Changing a minibinder against a Halobacteria nucleotidyltransferase

The target is a nucleotidyltransferase from Halobacteria, or possibly one domain of it.

Target sequence: MALSASQEAVLNELVVNIPNSVSWCMFGSTDSVLRGLDDDPADIDVLTTESGAKRFRAVFSDEFVGTHEIGVSQIDEYRVHDEELEVLFSKREREHQEPLVDLGAVELEATADRGIPLLPLKPLVEAYRKIDKHDTADRLEDEFDLTDG

Starting binder: VSEAAVREFVRRRREEYVRGPGLDPEAFQRALDYARLVLESTGILENFRAFLRRSAERQVRALEAE

The two are predicted to dock like this:
């Protein structure tokens, strides 16, 4: 499935407006479509750090809808070009809490066309397993031959 | 936001791509070219110049908030 024109517009806003000093990457079904998987995204999902989420709020302050928590993660929600943009991050105020993805420990990849940041596949699969999205993790492992044998 | 501020925004973002990990200077230009194509083909935004002006404004606002 290809992204819609409005979804593409959101991706363009992200790439142009979020500086490279901010650690962020795609997540969710939009990430899957960018990798060539057959998916039908309902929204745009992004992973970032706590400081990155602050930059997203500053950049997209006019589009901010609200925020909520799911488990140890926080999701800031925006409406950009009539699409939902969800910015997921983990607060670092609790010393024993592990983030969904340690973006400081990961060397991000990027799409050749626009430099859209992507997680390497193994960290991405691990993240999906942590949130019990095993079907998605299995699809990635099968599609990209990540399992032994 | 002036035309000079917009040009400075573009110049600075291009430099950030050059200095960023895993990206080359042409990647930012490709991102701008895709943004232009989408805006001009779909009518989602008024035009590319307005998009760049708005982007420069977002950058200024983000820096002042820090």
């Amino acid at each position: 499935m290809a992204l819609s024109a409005s979804q593409e517009a959101v991706l363009n806003e992200l790439v142009v407006n979020i500086p490279n000093s901010v650690s962020w990457c795609m997540f969710g079904s939009t990430d899957s479509v960018l990798r060539g998987l057959d998916d039908d995204p309902a929204d745009i999902d992004v992973l970032t750090t706590e400081s990155g989420a602050k930059r997203f709020r500053a950049v997209f302050s006019d589009e901010f809808v609200g925020t909520h928590e799911i488990g140890v993660s926080q999701i800031d929600e925006y409406r950009v070009h009539d699409e939902e943009l969800e910015v997921l991050f983990s607060k670092r105020e609790r010393e024993h809490q592990e983030p969904l993805v340690d973006l400081g420990a990961v060397e991000l990849e990027a799409t050749a066309d626009r430099g859209i940041p992507l997680l390497p596949l193994k960290p991405l699969v691990e993240a999906y397993r942590k949130i019990d999205k095993h079907d998605t993790a299995d699809r990635l492992e099968d599609e990209f031959d990540l399992t032994d044998g | 936001v002036s035309e000079a501020a917009v040009r400075e925004f573009v110049r600075r973002r291009r430099e950030e791509y050059v200095r960023g990990p895993g990206l080359d200077p042409e990647a930012f230009q490709r991102a701008l070219d895709y943004a232009r194509l989408v805006l001009e083909s779909t009518g989602i935004l008024e035009n590319f110049r307005a998009f760049l002006r708005r982007s420069a404004e977002r950058q200024v606002r983000a820096l002042e908030a820090e």

All structures and binding effects here are predicted by computation, not measured.

1. R58I in the binder, compared with the starting design, produces looser predicted binding. The change replaces a long, positively charged side chain in helix 3 with a branched hydrophobic one. Neither design can be placed reliably on the target, so contacts cannot explain the loss. The starting design remains the current lead.

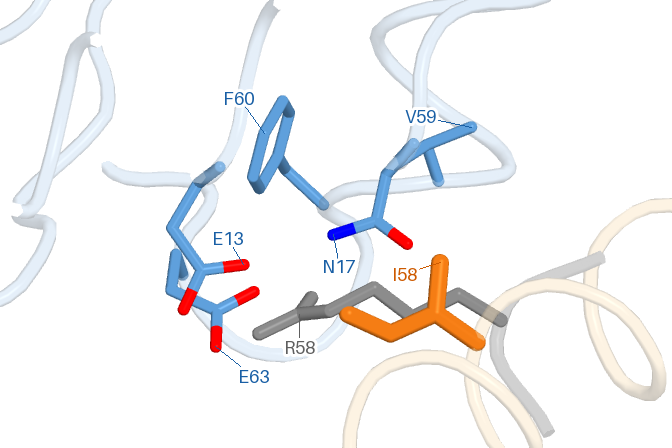
R58I is shown with target Glu13, Asn17, Val59, Phe60 and Glu63, with the old side chain gray, the new one orange and target residues blue. Each close-up shows one of several predicted models, with close polar atoms joined by dashes; the text follows the consensus of the predictions, so the two can differ.

2. The sequence containing L23Y/V38H is predicted to bind more tightly, and it adopts a credible pose. His38 in helix 2 rests against target Glu8, while Tyr23, in a loop, makes no lasting contact. A polar histidine may suit that acidic neighbor better than valine, but the effects of the two changes cannot be separated. Both carry forward.

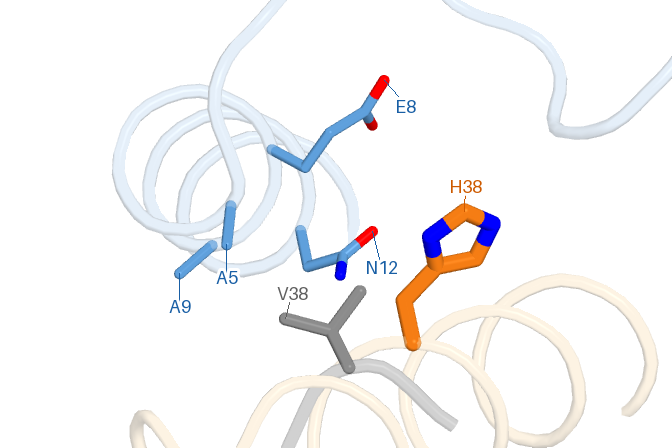
V38H is shown with target Ala5, Glu8, Ala9 and Asn12.

3. The predicted effect of R58T on binding is strongly unfavorable. In the current lead, Arg58 forms salt bridges with target Glu13 and Glu63 and lies against target Asn17, Val59 and Phe60. With threonine, the pose becomes uncertain, probably because this short, neutral side chain can neither pair with the acids nor cover the hydrophobic surface. Arg58 stays.

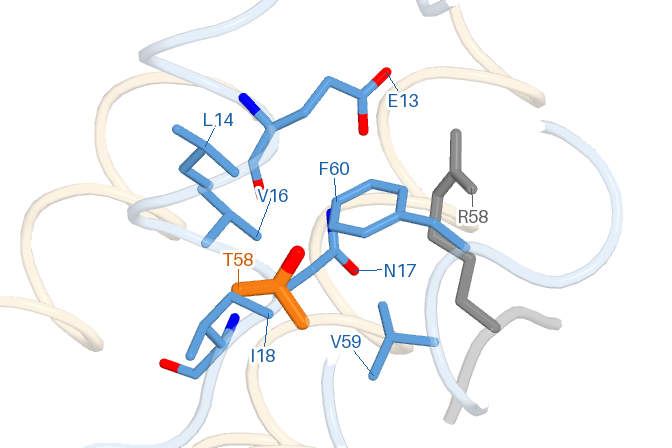
R58T is laid onto the earlier design's pose, with target residues including Glu13, Asn17, Val59 and Phe60.

4. L63E modifies helix 3 of the binder, and its predicted affinity rises. Neither side chain holds a contact with the target. Elsewhere, binder Arg13 trades a hydrogen bond to the backbone of target Val15 for packing against target Pro19. These contacts do not clearly explain the gain, though glutamate may suit a water-facing position better than leucine. The change is kept.

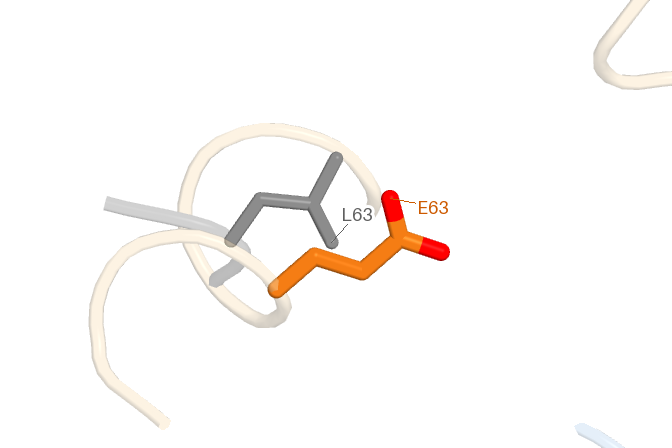
L63E is shown with no target residue close enough to draw.

5. The outcome of G20T for engagement of the target is a large predicted improvement. This loop position only grazes target Asn20, before and after. Binder Arg13, however, leaves target Pro19 and gains hydrogen bonds to target Asn20 and the backbone of target Val15 and Ile18. Threonine is less flexible than glycine, so it may steady the loop and help position the arginine. This design becomes the current lead.

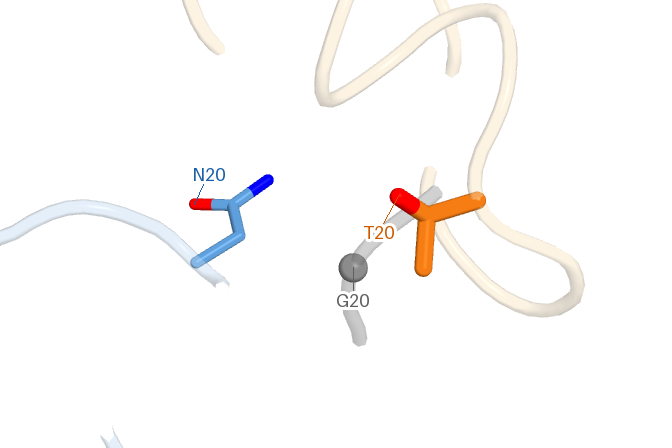
G20T is shown with target Asn20, with the old binder laid onto the new pose.

6. Y17F/R30G/Q59N, compared with the current lead, produces tighter predicted binding. Phe17 in helix 1 packs against target Asn20, as tyrosine does. In helix 2, Gly30 gives up arginine's hydrogen bond to the backbone of target Ala112 and only brushes target Asp113 and Arg114. In helix 3, Asn59 retains a faint contact with target Arg55 in place of a hydrogen bond. The hydrogen bond from binder Tyr34 to target Glu8 and the salt bridge from binder Arg58 to target Glu13 also disappear. In return, binder Thr20 hydrogen-bonds to target Asn20, and binder Tyr23 and Asp24 settle against target Ala110 and Ala112, respectively. A better-seated loop may outweigh the losses, though no single change can take the credit. All three carry forward.

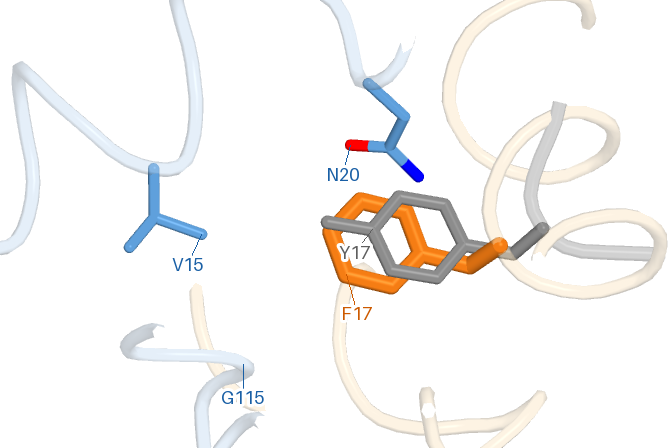
Y17F is shown with target Val15, Asn20 and Gly115.

7. The sequence containing R7E/P25A/A50E is predicted to bind more loosely. These positions, in helix 1, a loop and helix 3, have no stable target contact in either design, yet the backbone of binder Ala31 loses its hydrogen bond to target Asn12. Added negative charge near an acidic target, or a loop loosened by removing proline, could be responsible. The changes are dropped.

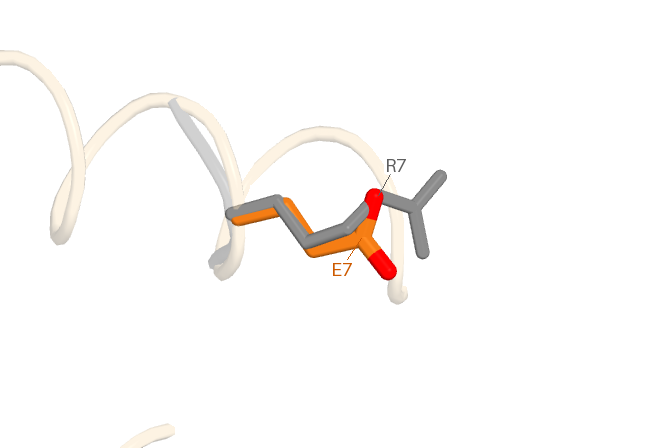
R7E is shown with no target residue within drawing range.

8. The computed effect of R11E/L39Y/L45E on binding is roughly neutral. Position 11 in helix 1 stays out of contact. Leu39 in helix 2 packs against target Glu8, Ala9 and Asn12, whereas Tyr39 merely skims target Glu13 and His81, and loop position 45 loses its own light touch on that pair. Binder Ala31 exchanges its hydrogen bond to target Asn12 for packing against target Arg114. Binder Tyr34 shifts from target Glu8 to pack and hydrogen-bond with target Asp113, and binder Ile44 leaves target Ala5. Gains and losses appear to cancel, and the current lead stands.

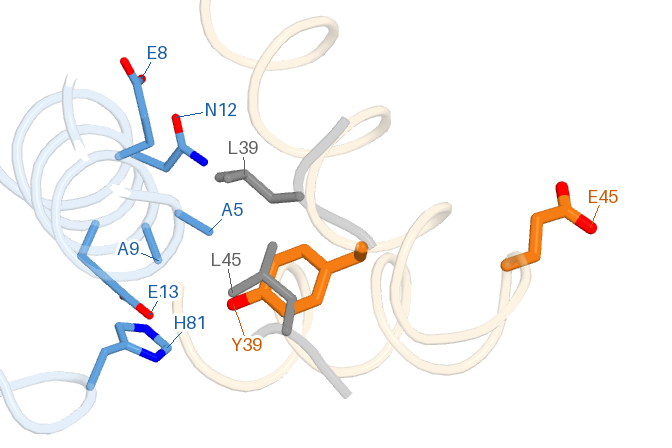
L39Y and L45E are shown with target Ala5, Glu8, Ala9, Asn12, Glu13 and His81.

9. With Q29E/L39Y/E64L, the binder's predicted affinity falls. Positions 29 in helix 2 and 64 in helix 3 make no persistent target contact before or after. Tyr39 again gives up leucine's packing, with the same shifts at binder Ala31, Tyr34 and Ile44 as in design 8. Contacts therefore do not explain why the outcomes differ, and the accompanying changes may matter indirectly. None is kept.

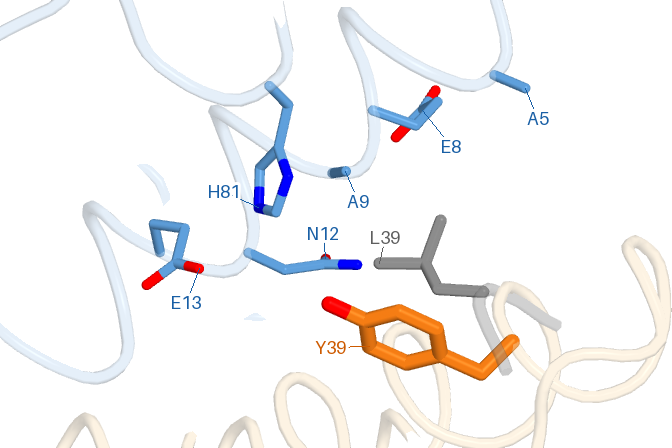
L39Y is shown with target Ala5, Glu8, Ala9, Asn12, Glu13 and His81.

10. The outcome of S55A is essentially no change in predicted binding. Ser55 in helix 3 hydrogen-bonds to target Asn17, while alanine, lacking the hydroxyl, makes only glancing contact with target Val16 and Asn17. Binder Arg58 regains its salt bridge with target Glu13, which may compensate. The current lead keeps serine.

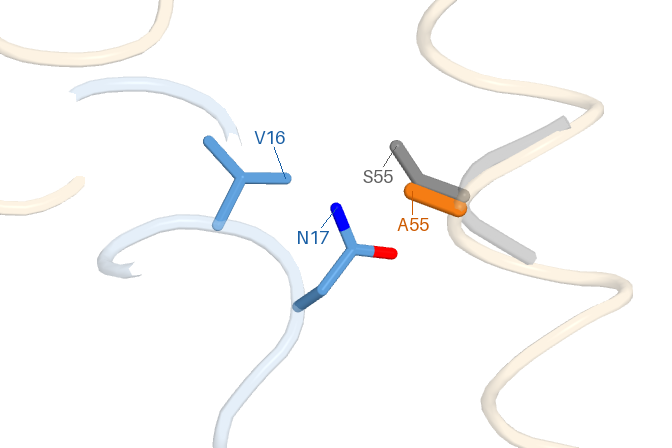
S55A is shown with target Val16 and Asn17.

11. I44L, compared with the current lead, produces much looser predicted binding. From its loop, Ile44 nestles against target Ala5, Ser6, Ala9 and His81. Leucine holds none of these contacts, and binder Arg13 also loses its hydrogen bond to target Asn20. The two side chains are the same size but branch at different carbons, which suggests that shape matters here as well as hydrophobicity. Ile44 stays.

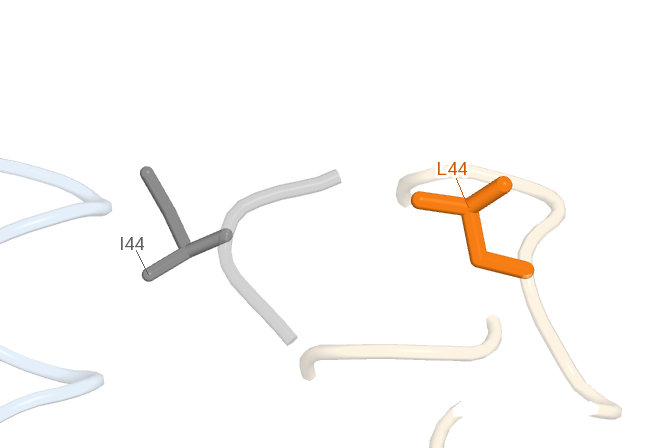
I44L is shown with the old binder laid onto the new pose and no target residue near enough to draw.

12. The sequence containing E63P is predicted to bind far more loosely. Binder Glu63 now lightly touches target Arg55, and with proline the design has no dependable pose. So faint a contact is unlikely to account for the loss. Proline lacks the backbone hydrogen bond donor that a helix uses, and it may distort the end of helix 3. The change is discarded.

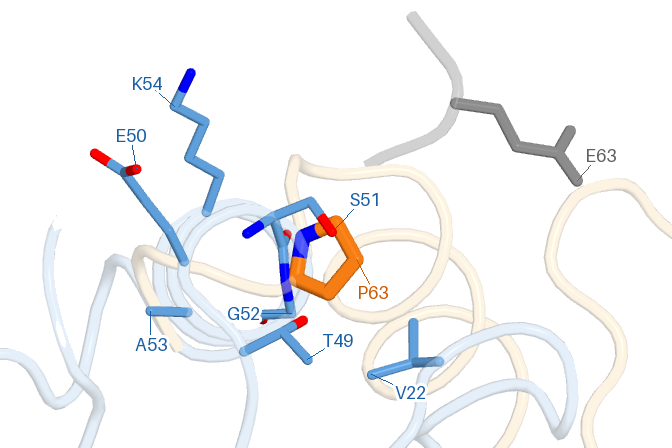
E63P is laid onto the earlier design's pose, with target Val22 and Thr49 through Lys54.

13. The modelled effect of R58Q on binding is strongly unfavorable. Glutamine preserves the hydrogen bond to the backbone of target Val59 and adds one to target Asn17. It loses arginine's salt bridge with target Glu63 and its packing against target Val59 and Phe60. Together with the isoleucine and threonine results, this suggests that the site favors both reach and positive charge. Arg58 is retained.

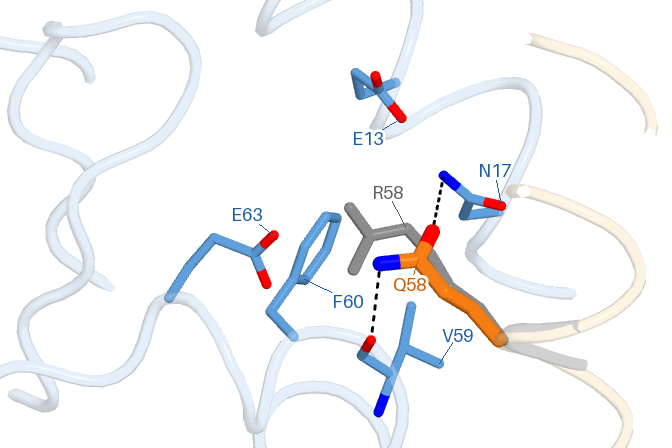
R58Q is shown with target Glu13, Asn17, Val59, Phe60 and Glu63.

14. F17W/A35I/L45I modifies the binder, and its predicted affinity falls sharply. Trp17 keeps the packing against target Asn20, adds a hydrogen bond to it and reaches target Val15. Ile35 in helix 2 presses against target Asn12, which alanine only grazes, and Ile45 still brushes target His81 but no longer Glu13. Binder Tyr34 also gains contact with target Asn12, but binder Ala31 loses its backbone hydrogen bond there, and binder Asp24 leaves target Ala112. The added bulk may push the binder out of position despite the new contacts, though no one change can be blamed. All are dropped.

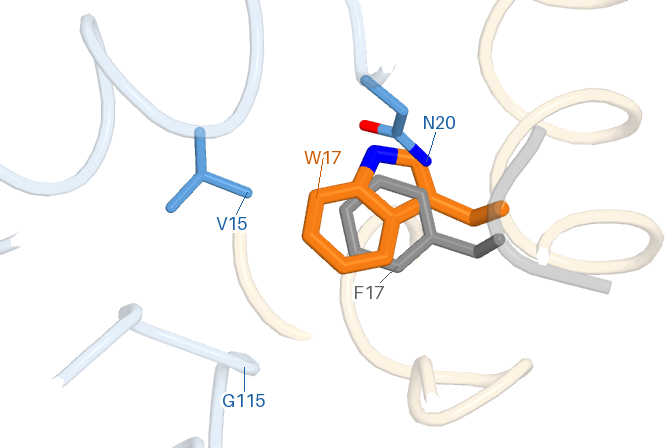
F17W is shown with target Val15, Asn20 and Gly115.

15. The outcome of R13K/A27V/R61E is a large loss in predicted binding, with no reliable pose. In the current lead, Arg13 in helix 1 hydrogen-bonds to target Asn20 and the backbone of target Val15, Val16 and Ile18. Ala27 in helix 2 sits against target Arg114. Arg61 in helix 3 bonds to the backbone of target Val59 and pairs with target Asp62. Lysine may fail to reproduce arginine's spread of hydrogen bonds, valine may crowd its site, and glutamate may repel the aspartate. Their shares are unknown, and none is kept.

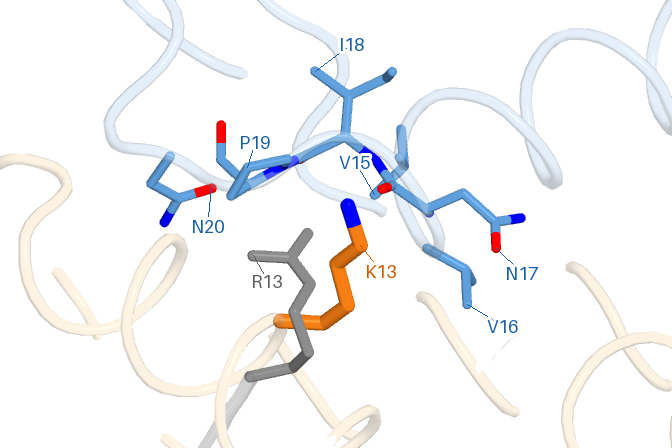
R13K is laid onto the earlier design's pose, with target Val15 through Asn20.

16. F9Y/S55K/E66D, compared with the current lead, produces far looser predicted binding and an uncertain pose. Before the changes, Phe9 in helix 1 covers target Val16, Ser55 bonds to target Asn17, and the terminal Glu66 forms a salt bridge with target Arg55. A buried tyrosine hydroxyl, an oversized lysine or aspartate's shorter reach could each contribute. Since alanine is tolerated at position 55, crowding is a likelier problem there than the missing hydroxyl. The current lead is unchanged.

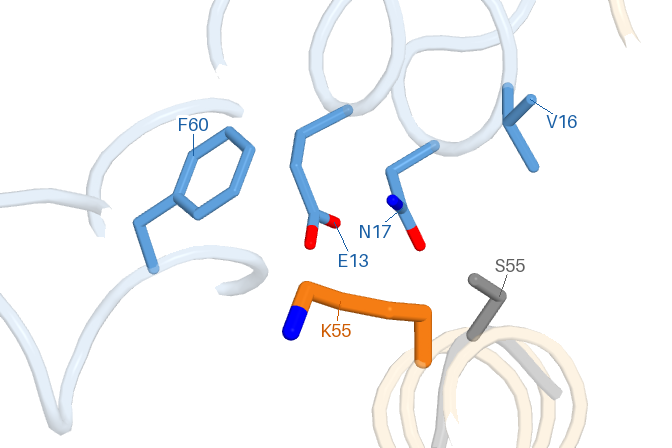
S55K is laid onto the earlier design's pose, with target Glu13, Val16, Asn17 and Phe60.

The best overall is design 6, which carries Y17F/G20T/L23Y/R30G/V38H/Q59N/L63E. It has a confidently modelled interface and is predicted to bind far better than the start.

Final binder: VSEAAVREFVRRRREEFVRTPGYDPEAFQGALDYARLHLESTGILENFRAFLRRSAERNVRAEEAE

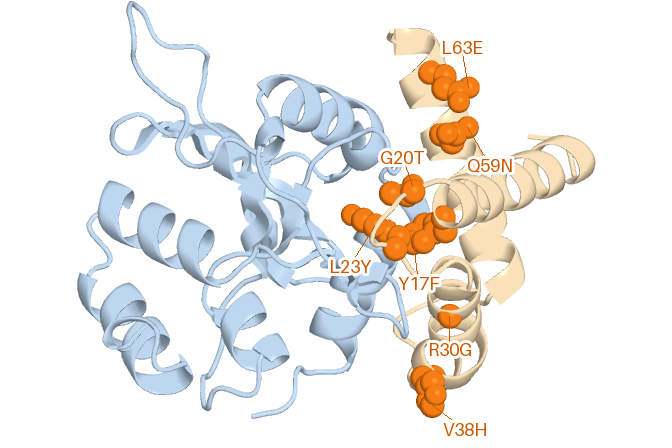
The final complex is shown with the target pale blue, the binder pale orange and side chains that differ from the start as orange spheres.

Against this target, the predictions favor arginine at binder position 13, donating hydrogen bonds around target Val15 to Asn20, and at position 58, lying across target Val59 and Phe60 and pairing with target Glu63. Binder Arg61 and Glu66 complement the charges of target Asp62 and Arg55. Along the target's first helix, the models favor closely fitting hydrophobic side chains: binder Ile44 and Leu39 around target Ala9, and binder Phe9, Phe28 and Phe51 around target Val16. Threonine is preferred to glycine at binder position 20, while position 55 accepts serine or alanine.

The predictions argue against shorter, neutral replacements for binder Arg58, leucine at position 44 and proline at position 63. More tentatively, because the changes come in groups, they discourage replacing binder Arg13 or Arg61 and adding bulk at binder positions 17, 35 and 55.